The target is SarZ, a transcriptional regulator of the helix-turn-helix type. The site bound by this antibody Fv spans helices, strands and their connecting loops, where a hydrophobic patch lies among many lysines and a few acidic residues.

Target sequence: MKELLYLKDRQLKDLIEKLFISYRETFADSKKILDKYSIGLAHQKVIHLLSMYEGISISNLLKKLKVTKQSLNRVLKDLIKLDIIFFKKDDQDTRVKHIFLNEKGKKIFNEIFEKQKKRIYNALLDSSSDEVINFDKVLKKIING

Starting antibody: VH: QVQLQESGPGLVKPSETLSLTCTVSGFSVDDDQWHWVRQAPGKGLEWLGVIDPFEVTFYNTPFTSRLTISVDTSKNQFSLKLSSVTAADTAVYYCARLFSNSFDHWGQGTLVTVSS VL: EIVLTQSPDFQSVTPKEKVTITCRASQSVSYFLHWYQQKPDQSPKLLIKHASKLESGIPSRFSGSGSGTDFTLTINSLEAEDAATYYCQQSEELPRTFGQGTKLEIK

A model of the two together, with the target as the first chain:
């Protein structure tokens, strides 16, 4: 075990390419739904995170997206106009606002997710349990690295 | 307890401006979407417009040149102004909250009569 | 703009009968169609949201069904207090629109 072929420059470049192509293909699957609602990738990312983290504060949403407050506010204005999100002030600290998907927002997320789900589901179905577990572990290391 | 209450003059002269205020209790006016709906005597419901938490407005097409909706967060109120009124603007005016895509809270309504 | 057409405009009904009111949208509103009850000299009251979800505190004799363009409000075993005007309303897009209303009277 002197040389791990996966650590060679060529294999690392190949992995980096696979990551950005996987991202491109997965997010392209939802384009028709995004066009239907006249929203873009930035809106989709917010909708997805609100589905995962119901009632997330604006400050925590900024930390996850790593965008400017001005950029996020522009997206939130569009989402409010579409009637797909709502705010609620924190019961204990009214300086904190929590963000939620409403029923229309959940419907749009489900439409987007059903388009993206097919690719991911088929790939995992064709994989062993060990492959899926190890893929998740490696992906987490890349994210946290 | 959530309550919405309309207030303002019940009589307005033709060509003048109809002005109403909705006082909100139990919610913060800067968190929700706030709507105005009216109903002419013996007629159905007519949606007028909305103001959202970013103070962005959208007005129903017949009213785009005459309608202004605004918010006063210090008083927890939102308001309607309708300019150049005629007898056709005689109606009961309701304020309402849109929450999760439906109007779940309504004011009691206030009759505004447009007459000389 | 999405036009909502209700049927019938008016219906005189006997207590304990089943009542059906329809709402047809000029284009799809998915399930973002809501029903309101308005009794004489009162503000509207939300009955059914999202086509079929009964609002809290509304009697179970009320139900809703449909999606897309065709929707139905059903009152199973009508009671005297149900004499009112019923409106459908869509929230798929701006401007928000209401149906013309269906007035129910007790025979």
């Amino acid at each position: 075990m002197k040389e791990l072929l996966y650590l060679k420059d060529r294999q690392l470049k190949d992995l980096i390419e696979k990551l950005f192509i996987s991202y491109r293909e997965t997010f392209a699957d939802s384009k028709k739904i995004l066009d239907k609602y006249s929203i873009g990738l930035a809106h989709q990312k917010v909708i997805h995170l609100l589905s995962m983290y119901e009632g997330i504060s604006i400050s925590n949403l900024l930390k996850k997206l790593k965008v400017t407050k001005q950029s996020l506010n522009r997206v939130l204005k569009d989402l409010i106009k579409l009637d797909i999100i709502f705010f609620k002030k924190d019961d204990q600290d009214t300086r904190v606002k929590h963000i939620f998907l409403n029923e229309k927002g959940k419907k749009i997320f489900n439409e987007i997710f059903e388009k993206q789900k097919k690719r991911i589901y088929n790939a995992l179905l064709d994989s062993s349990s060990d492959e899926v577990i190890n893929f998740d572990k490696v992906l987490k290391k890349i994210i946290n690295g | 307890q959530v309550q919405l209450q309309e207030s303002g003059p019940g009589l307005v002269k033709p060509s003048e401006t109809l002005s109403l205020t909705c006082t909100v209790s139990g919610f913060s006016v800067d968190d929700d979407q706030w709507h105005w709906v009216r109903q002419a005597p013996g007629k159905g419901l007519e949606w007028l417009g909305v103001i959202d938490p970013f103070e962005v407005t959208f007005y129903n097409t017949p009213f785009t040149s005459r309608l202004t909706i605004s918010v006063d967060t210090s008083k927890n109120q939102f308001s309607l102004k309708l300019s150049s009124v005629t007898a056709a603007d005689t109606a009961v005016y309701y304020c309402a909250r849109l929450f999760s895509n439906s109007f779940d809270h309504w004011g009691q309504g206030t009759l505004v009569t447009v007459s000389s | 703009e999405i036009v909502l057409t209700q049927s019938p405009d008016f219906q005189s009904v006997t207590p304990k009968e089943k009542v059906t009111i329809t709402c047809r949208a000029s284009q799809s509103v998915s399930y973002f169609l809501h029903w309101y009850q308005q009794k004489p000299d009162q503000s509207p009251k939300l009955l059914i949201k999202h086509a079929s979800k009964l609002e809290s505190g509304i009697p179970s004799r009320f139900s809703g069904s449909g999606s897309g363009t065709d929707f139905t409000l059903t009152i199973n075993s009508l009671e005297a207090e149900d004499a009112a005007t019923y409106y459908c309303q869509q929230s798929e897009e701006l401007p928000r629109t209401f149906g013309q209303g269906t007035k129910l009277e007790i025979k």

Antibody residues carry H: for the heavy chain or L: for the light chain, target residues have no prefix, and numbering is sequential along each chain. All structures here are computer models, and the effects on binding are predicted from them rather than measured. Each design is compared with its parent, the best design up to that point.

## Heavy position 98

What does H:L98->D do in CDR-H3?

It reduces predicted binding, and the parent stays. The leucine only grazes the target's D83, and the aspartate design cannot be placed reliably on the target. Repulsion between neighbouring carboxylates is a possible cause, but there is no dependable structure to confirm it.

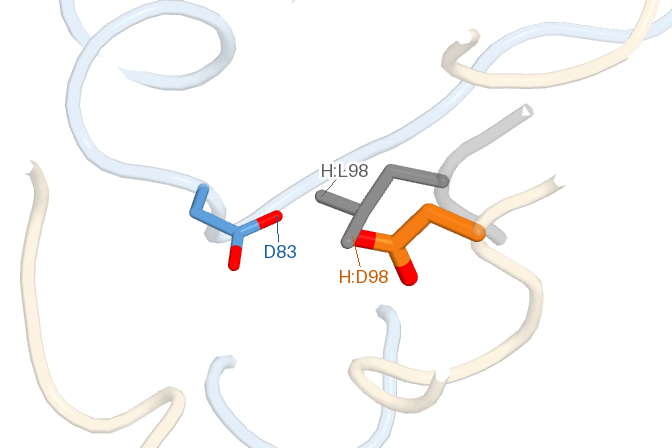
H:L98->D beside target D83, with the old side chain in gray, the new one in orange and the target in blue. Only one of the repeated predictions is pictured each time, with dashes for its possible hydrogen bonds; the text counts only contacts that most of the models share.

## Light positions 31 and 95

How does L:Y31->F + L:P95->S, in CDR-L1 and CDR-L3, compare with the parent?

Predicted binding is reduced, so neither replacement is kept. In the parent, L:Y31 rests against E103 and K107, while L:P95 has no consistent contact. The new complex is too uncertain to read. Losing the tyrosine hydroxyl or the proline's restraint on the loop could each matter, and this design cannot separate them.

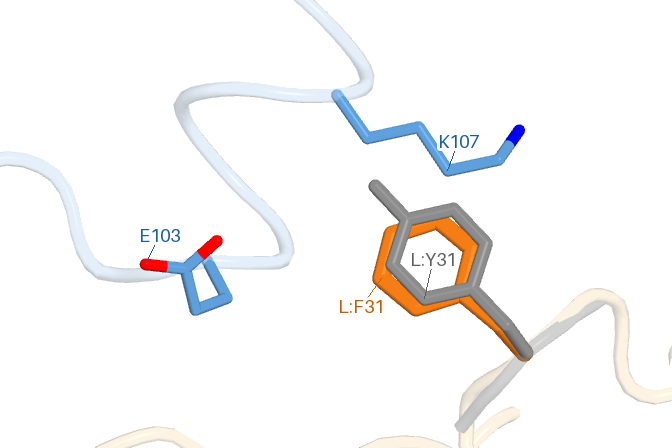
L:Y31->F with target residues E103 and K107.

## Heavy position 58

What comes of adding a hydroxyl in CDR-H2 with H:F58->Y?

Predicted binding is improved, and this design becomes the parent. Neither ring holds a steady contact with the target here, and elsewhere H:S100 loses its hydrogen bond to the backbone of E103. The contacts do not explain the gain.

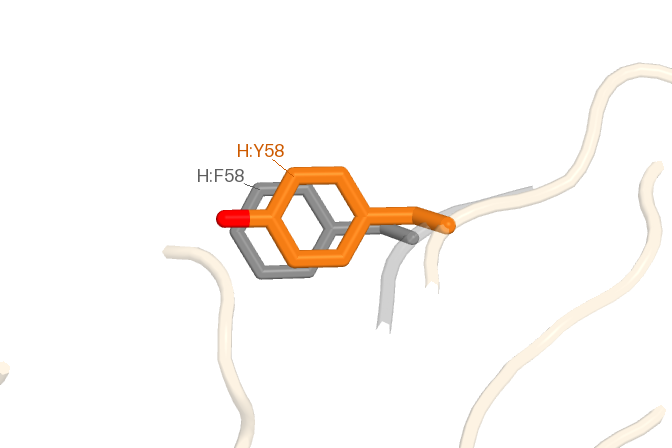
H:F58->Y, with no target residue near enough to draw.

## Heavy position 100

How does CDR-H3 respond to H:S100->D?

The replacement improves predicted binding and is carried forward. The parent's serine only brushes N102 and E103, whereas aspartate forms a hydrogen bond to the E103 backbone. A carboxylate is a good acceptor for a backbone NH, so it probably holds this link more securely than serine did.

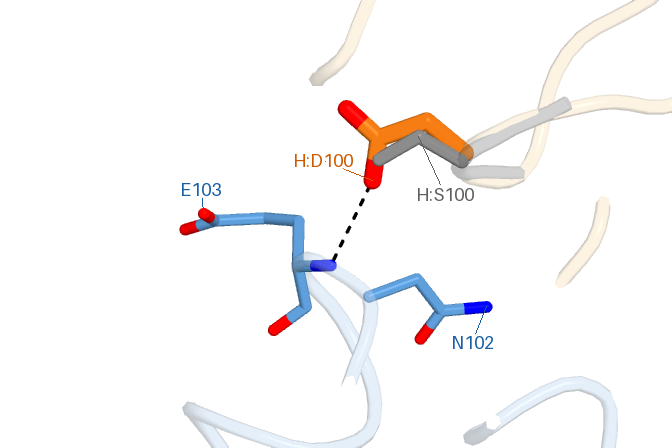
H:S100->D next to target N102 and E103.

## Heavy position 55

What happens when H:E55->G removes a side chain from CDR-H2?

Predicted binding is essentially unchanged, and the parent keeps its glutamate. Neither residue engages the target steadily, which suggests that this side chain contributes little to the interface.

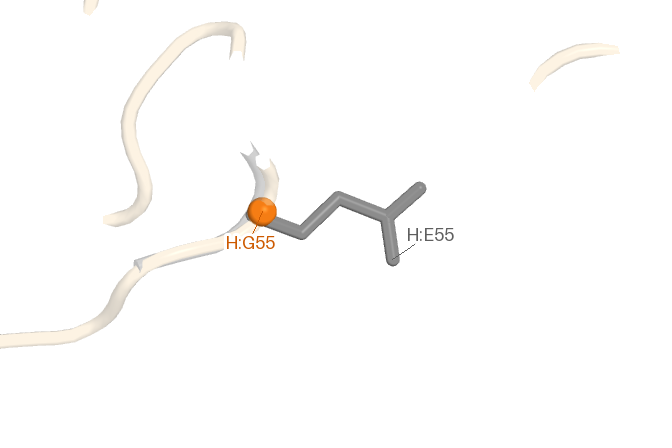
H:E55->G, with no target residue within drawing range.

## Light position 30

What is the effect of L:S30->D in CDR-L1?

It leaves predicted binding about the same and is not kept. Serine scarcely reaches K107, while aspartate lies against it and forms a salt bridge. The new carboxylate also sits close to the target's E111, so repulsion may cancel the attraction.

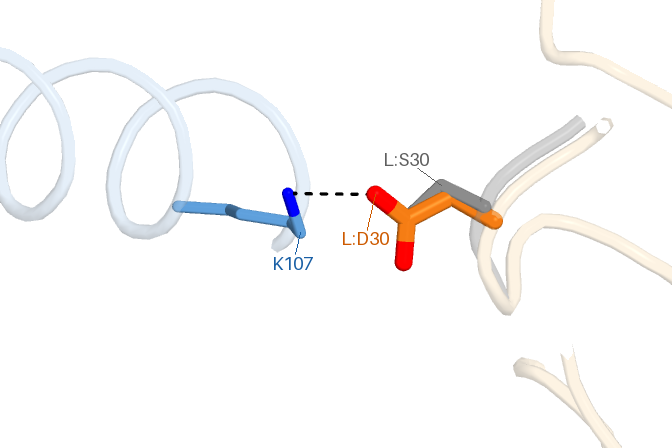
L:S30->D alongside target K107.

## Heavy position 56

How does the design with H:V56->D in CDR-H2 fare?

Its predicted binding is improved, making it the new parent. Valine has no steady contact, and aspartate only just reaches K77. So light a contact explains little, though a negative charge may suit this lysine-rich surface better than a hydrophobic group does.

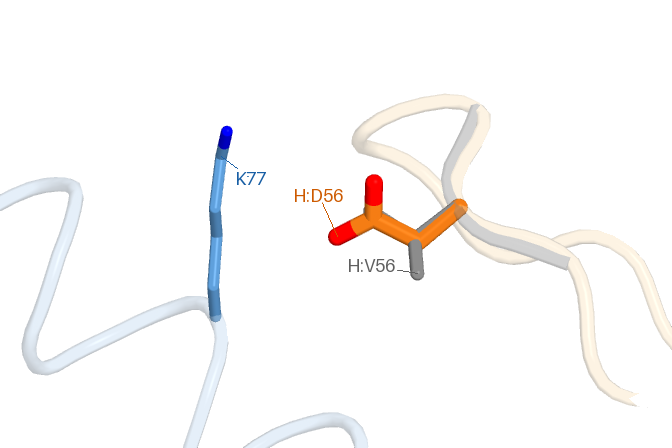
H:V56->D near target K77.

## Heavy positions 31 and 52

What follows from H:D31->L + H:D52->N, which removes acids from CDR-H1 and CDR-H2?

Together they improve predicted binding, and both are carried forward. H:D31 lay against K89, hydrogen-bonded to its backbone and formed a salt bridge with K97. Leucine gives up those polar links and nestles against K88, K89 and K97. At H:52, asparagine rests on I80 just as aspartate did.

Nearby, H:Q33 gains contact with I80, while H:S28 stops packing against K89 and H:D30 loses its backbone hydrogen bond to K97. Leucine may suit the long hydrocarbon stems of the lysines, and a neutral amide may be easier to bury beside I80 than a charge. Neither replacement can be credited alone.

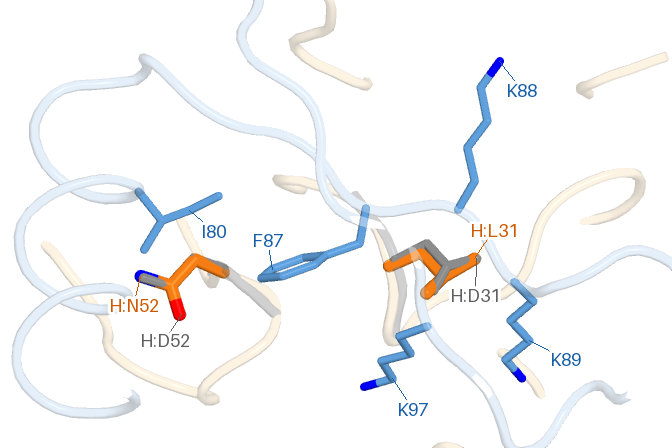
H:D31->L + H:D52->N among target I80, F87, K88, K89 and K97.

## Heavy position 31 and light position 30

What does H:L31->M + L:S30->L do in the first CDR of each chain?

This pair reduces predicted binding, and the parent stands. Methionine keeps the leucine's lysine contacts and also reaches F87. The new light-chain leucine meets K36, where serine had only grazed K107. H:S28 now packs against K89 and H:L98 against D83, but L:F32 loses its contact with E103. That loss might outweigh the additions, although the cost cannot be assigned to either replacement.

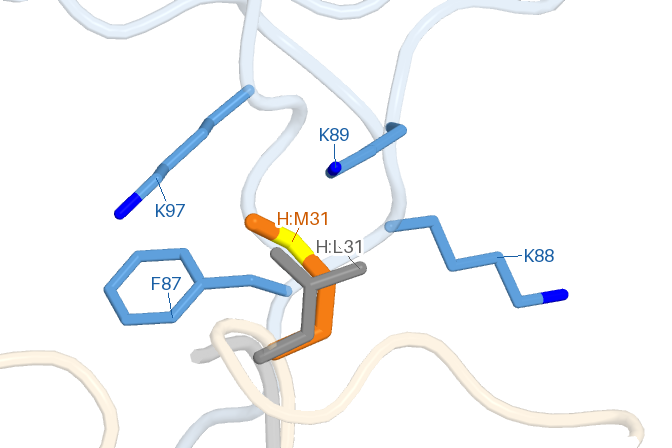
H:L31->M with target F87, K88, K89 and K97.

## Heavy position 58 again

Does H:Y58->D, an acid in place of the CDR-H2 ring, make a difference?

Predicted binding holds about level, so tyrosine stays. In this parent the ring leans on K81, and aspartate substitutes a salt bridge to the same lysine, while H:L31 loses contact with K88. The exchange appears to be roughly even.

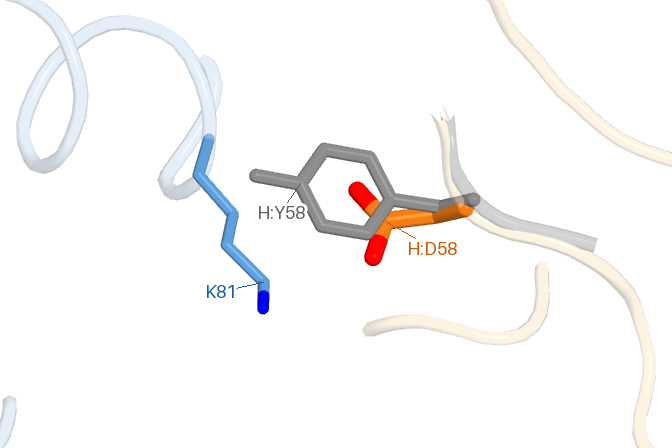
H:Y58->D beside target K81.

## Heavy position 98 again

What about a positive charge in CDR-H3, with H:L98->R?

Predicted binding is reduced, and leucine is retained. Arginine forms a salt bridge with D83, which leucine hardly reaches, so the contacts alone do not explain the result. Since aspartate also lowered predicted binding here, the position may need a nonpolar side chain to support the loop.

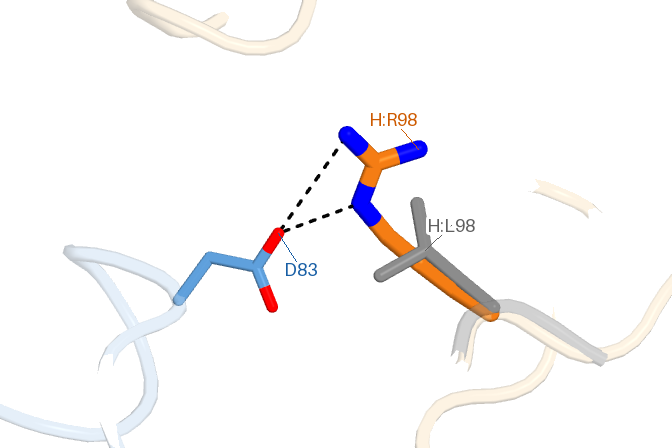
H:L98->R next to target D83.

## Heavy position 56 again

Does lengthening the CDR-H2 acid with H:D56->E matter?

There is no clear change in predicted binding, and aspartate remains. Glutamate extends far enough to lie against K77, which aspartate only skims. The tie fits the idea that charge or polarity counts for more here than close contact.

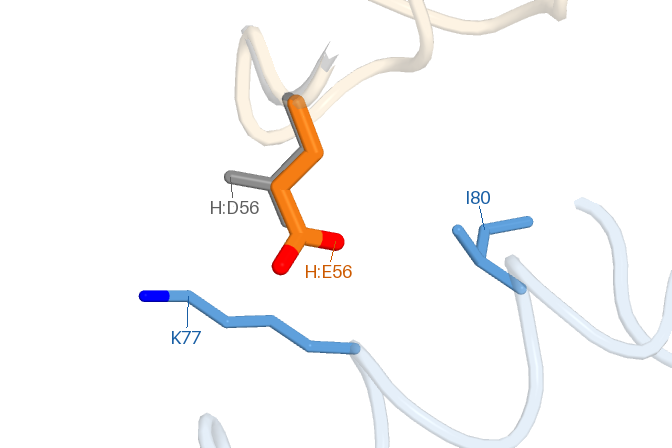
H:D56->E with target K77 and I80.

## Heavy position 53

What is the result of H:P53->F in CDR-H2?

Predicted binding is greatly reduced, and the proline stays. Proline sits against I80 and F87, and phenylalanine keeps both contacts while extending to K97. Its neighbours lose ground, however: H:F54 parts from F87, H:Q33 from I80 and H:L31 from K88. The large ring probably crowds a closely fitted patch, and the loop may also miss proline's rigidity.

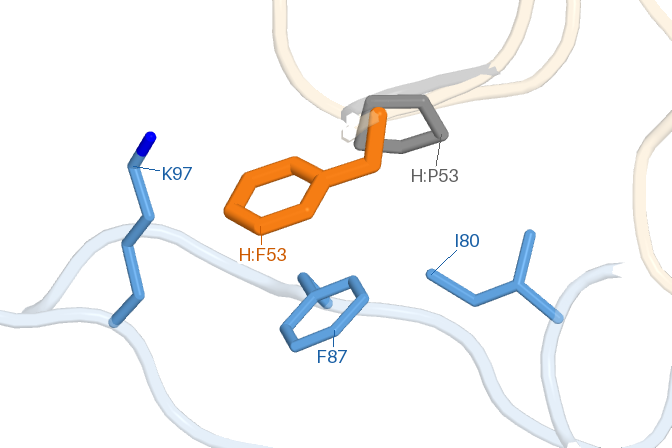
H:P53->F among target I80, F87 and K97.

## Heavy position 31 on its own

How does H:L31->R in CDR-H1 turn out?

It sharply reduces predicted binding and is dropped. Leucine spans K88, K89 and K97, but arginine keeps only K88, and H:Q33 loses its contact with I80. A positive side chain is likely to be repelled by this cluster of lysines.

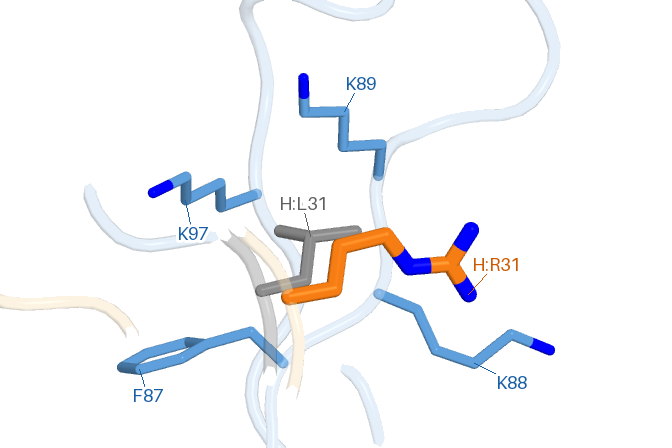
H:L31->R with target F87, K88, K89 and K97.

## Light position 94

What does the larger side chain of L:L94->W do in CDR-L3?

Predicted binding is much the same, so the parent is kept. Leucine makes only glancing contact with K81, whereas tryptophan hydrogen-bonds to its backbone. Meanwhile L:R96 comes close to the like-charged K104, and H:L31 loses contact with K88, which may offset the new bond.

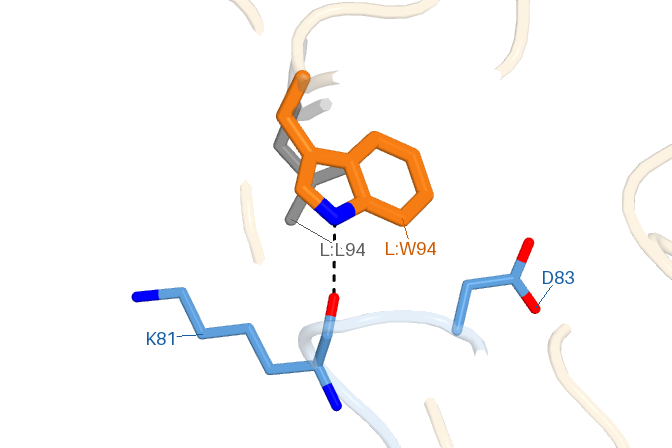
L:L94->W near target K81 and D83.

## The best design

Which design ranks highest overall?

It is the one carrying H:D31->L + H:D52->N + H:V56->D + H:F58->Y + H:S100->D. Its predicted binding is greatly improved over the start, and its interface is modelled with confidence.

Final antibody: VH: QVQLQESGPGLVKPSETLSLTCTVSGFSVDLDQWHWVRQAPGKGLEWLGVINPFEDTYYNTPFTSRLTISVDTSKNQFSLKLSSVTAADTAVYYCARLFDNSFDHWGQGTLVTVSS VL: EIVLTQSPDFQSVTPKEKVTITCRASQSVSYFLHWYQQKPDQSPKLLIKHASKLESGIPSRFSGSGSGTDFTLTINSLEAEDAATYYCQQSEELPRTFGQGTKLEIK

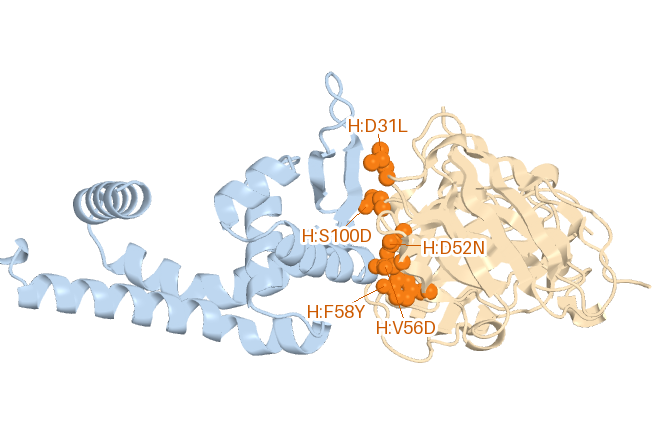
The whole final complex, with the target in pale blue, the antibody in pale orange and the side chains that differ from the start as orange spheres.

## What the target wants

What do the predictions favor in a binder for this site?

They favor a close fit over the hydrophobic patch at I80 and F87, with a compact proline at H:53 and an aromatic H:F54 that also reaches N73, L76 and K77. Beside these, they prefer the uncharged combination of H:L31 along the lysines and H:N52 against I80, with H:D30 supplying a salt bridge to K89.

Polar contacts anchor the rest of the modelled interface. H:Q33 and H:N101 hydrogen-bond to D83, L:R96 forms a salt bridge with it, and aspartate is favored over serine at H:100, by the E103 backbone. H:F99 covers F86, while L:Y31, L:F32 and L:H50 lie along the helix bearing E103, though none of these rings was varied alone. At the edge, either acid serves at H:56, and tyrosine or aspartate at H:58.

The predictions disfavor a bulky ring at H:53 and arginine at H:31 most strongly, followed by either charge at H:98 and the pairs L:Y31->F + L:P95->S and H:L31->M + L:S30->L. An added salt bridge or hydrogen bond often brings no predicted gain, so each should be weighed against nearby like charges and the contacts it displaces.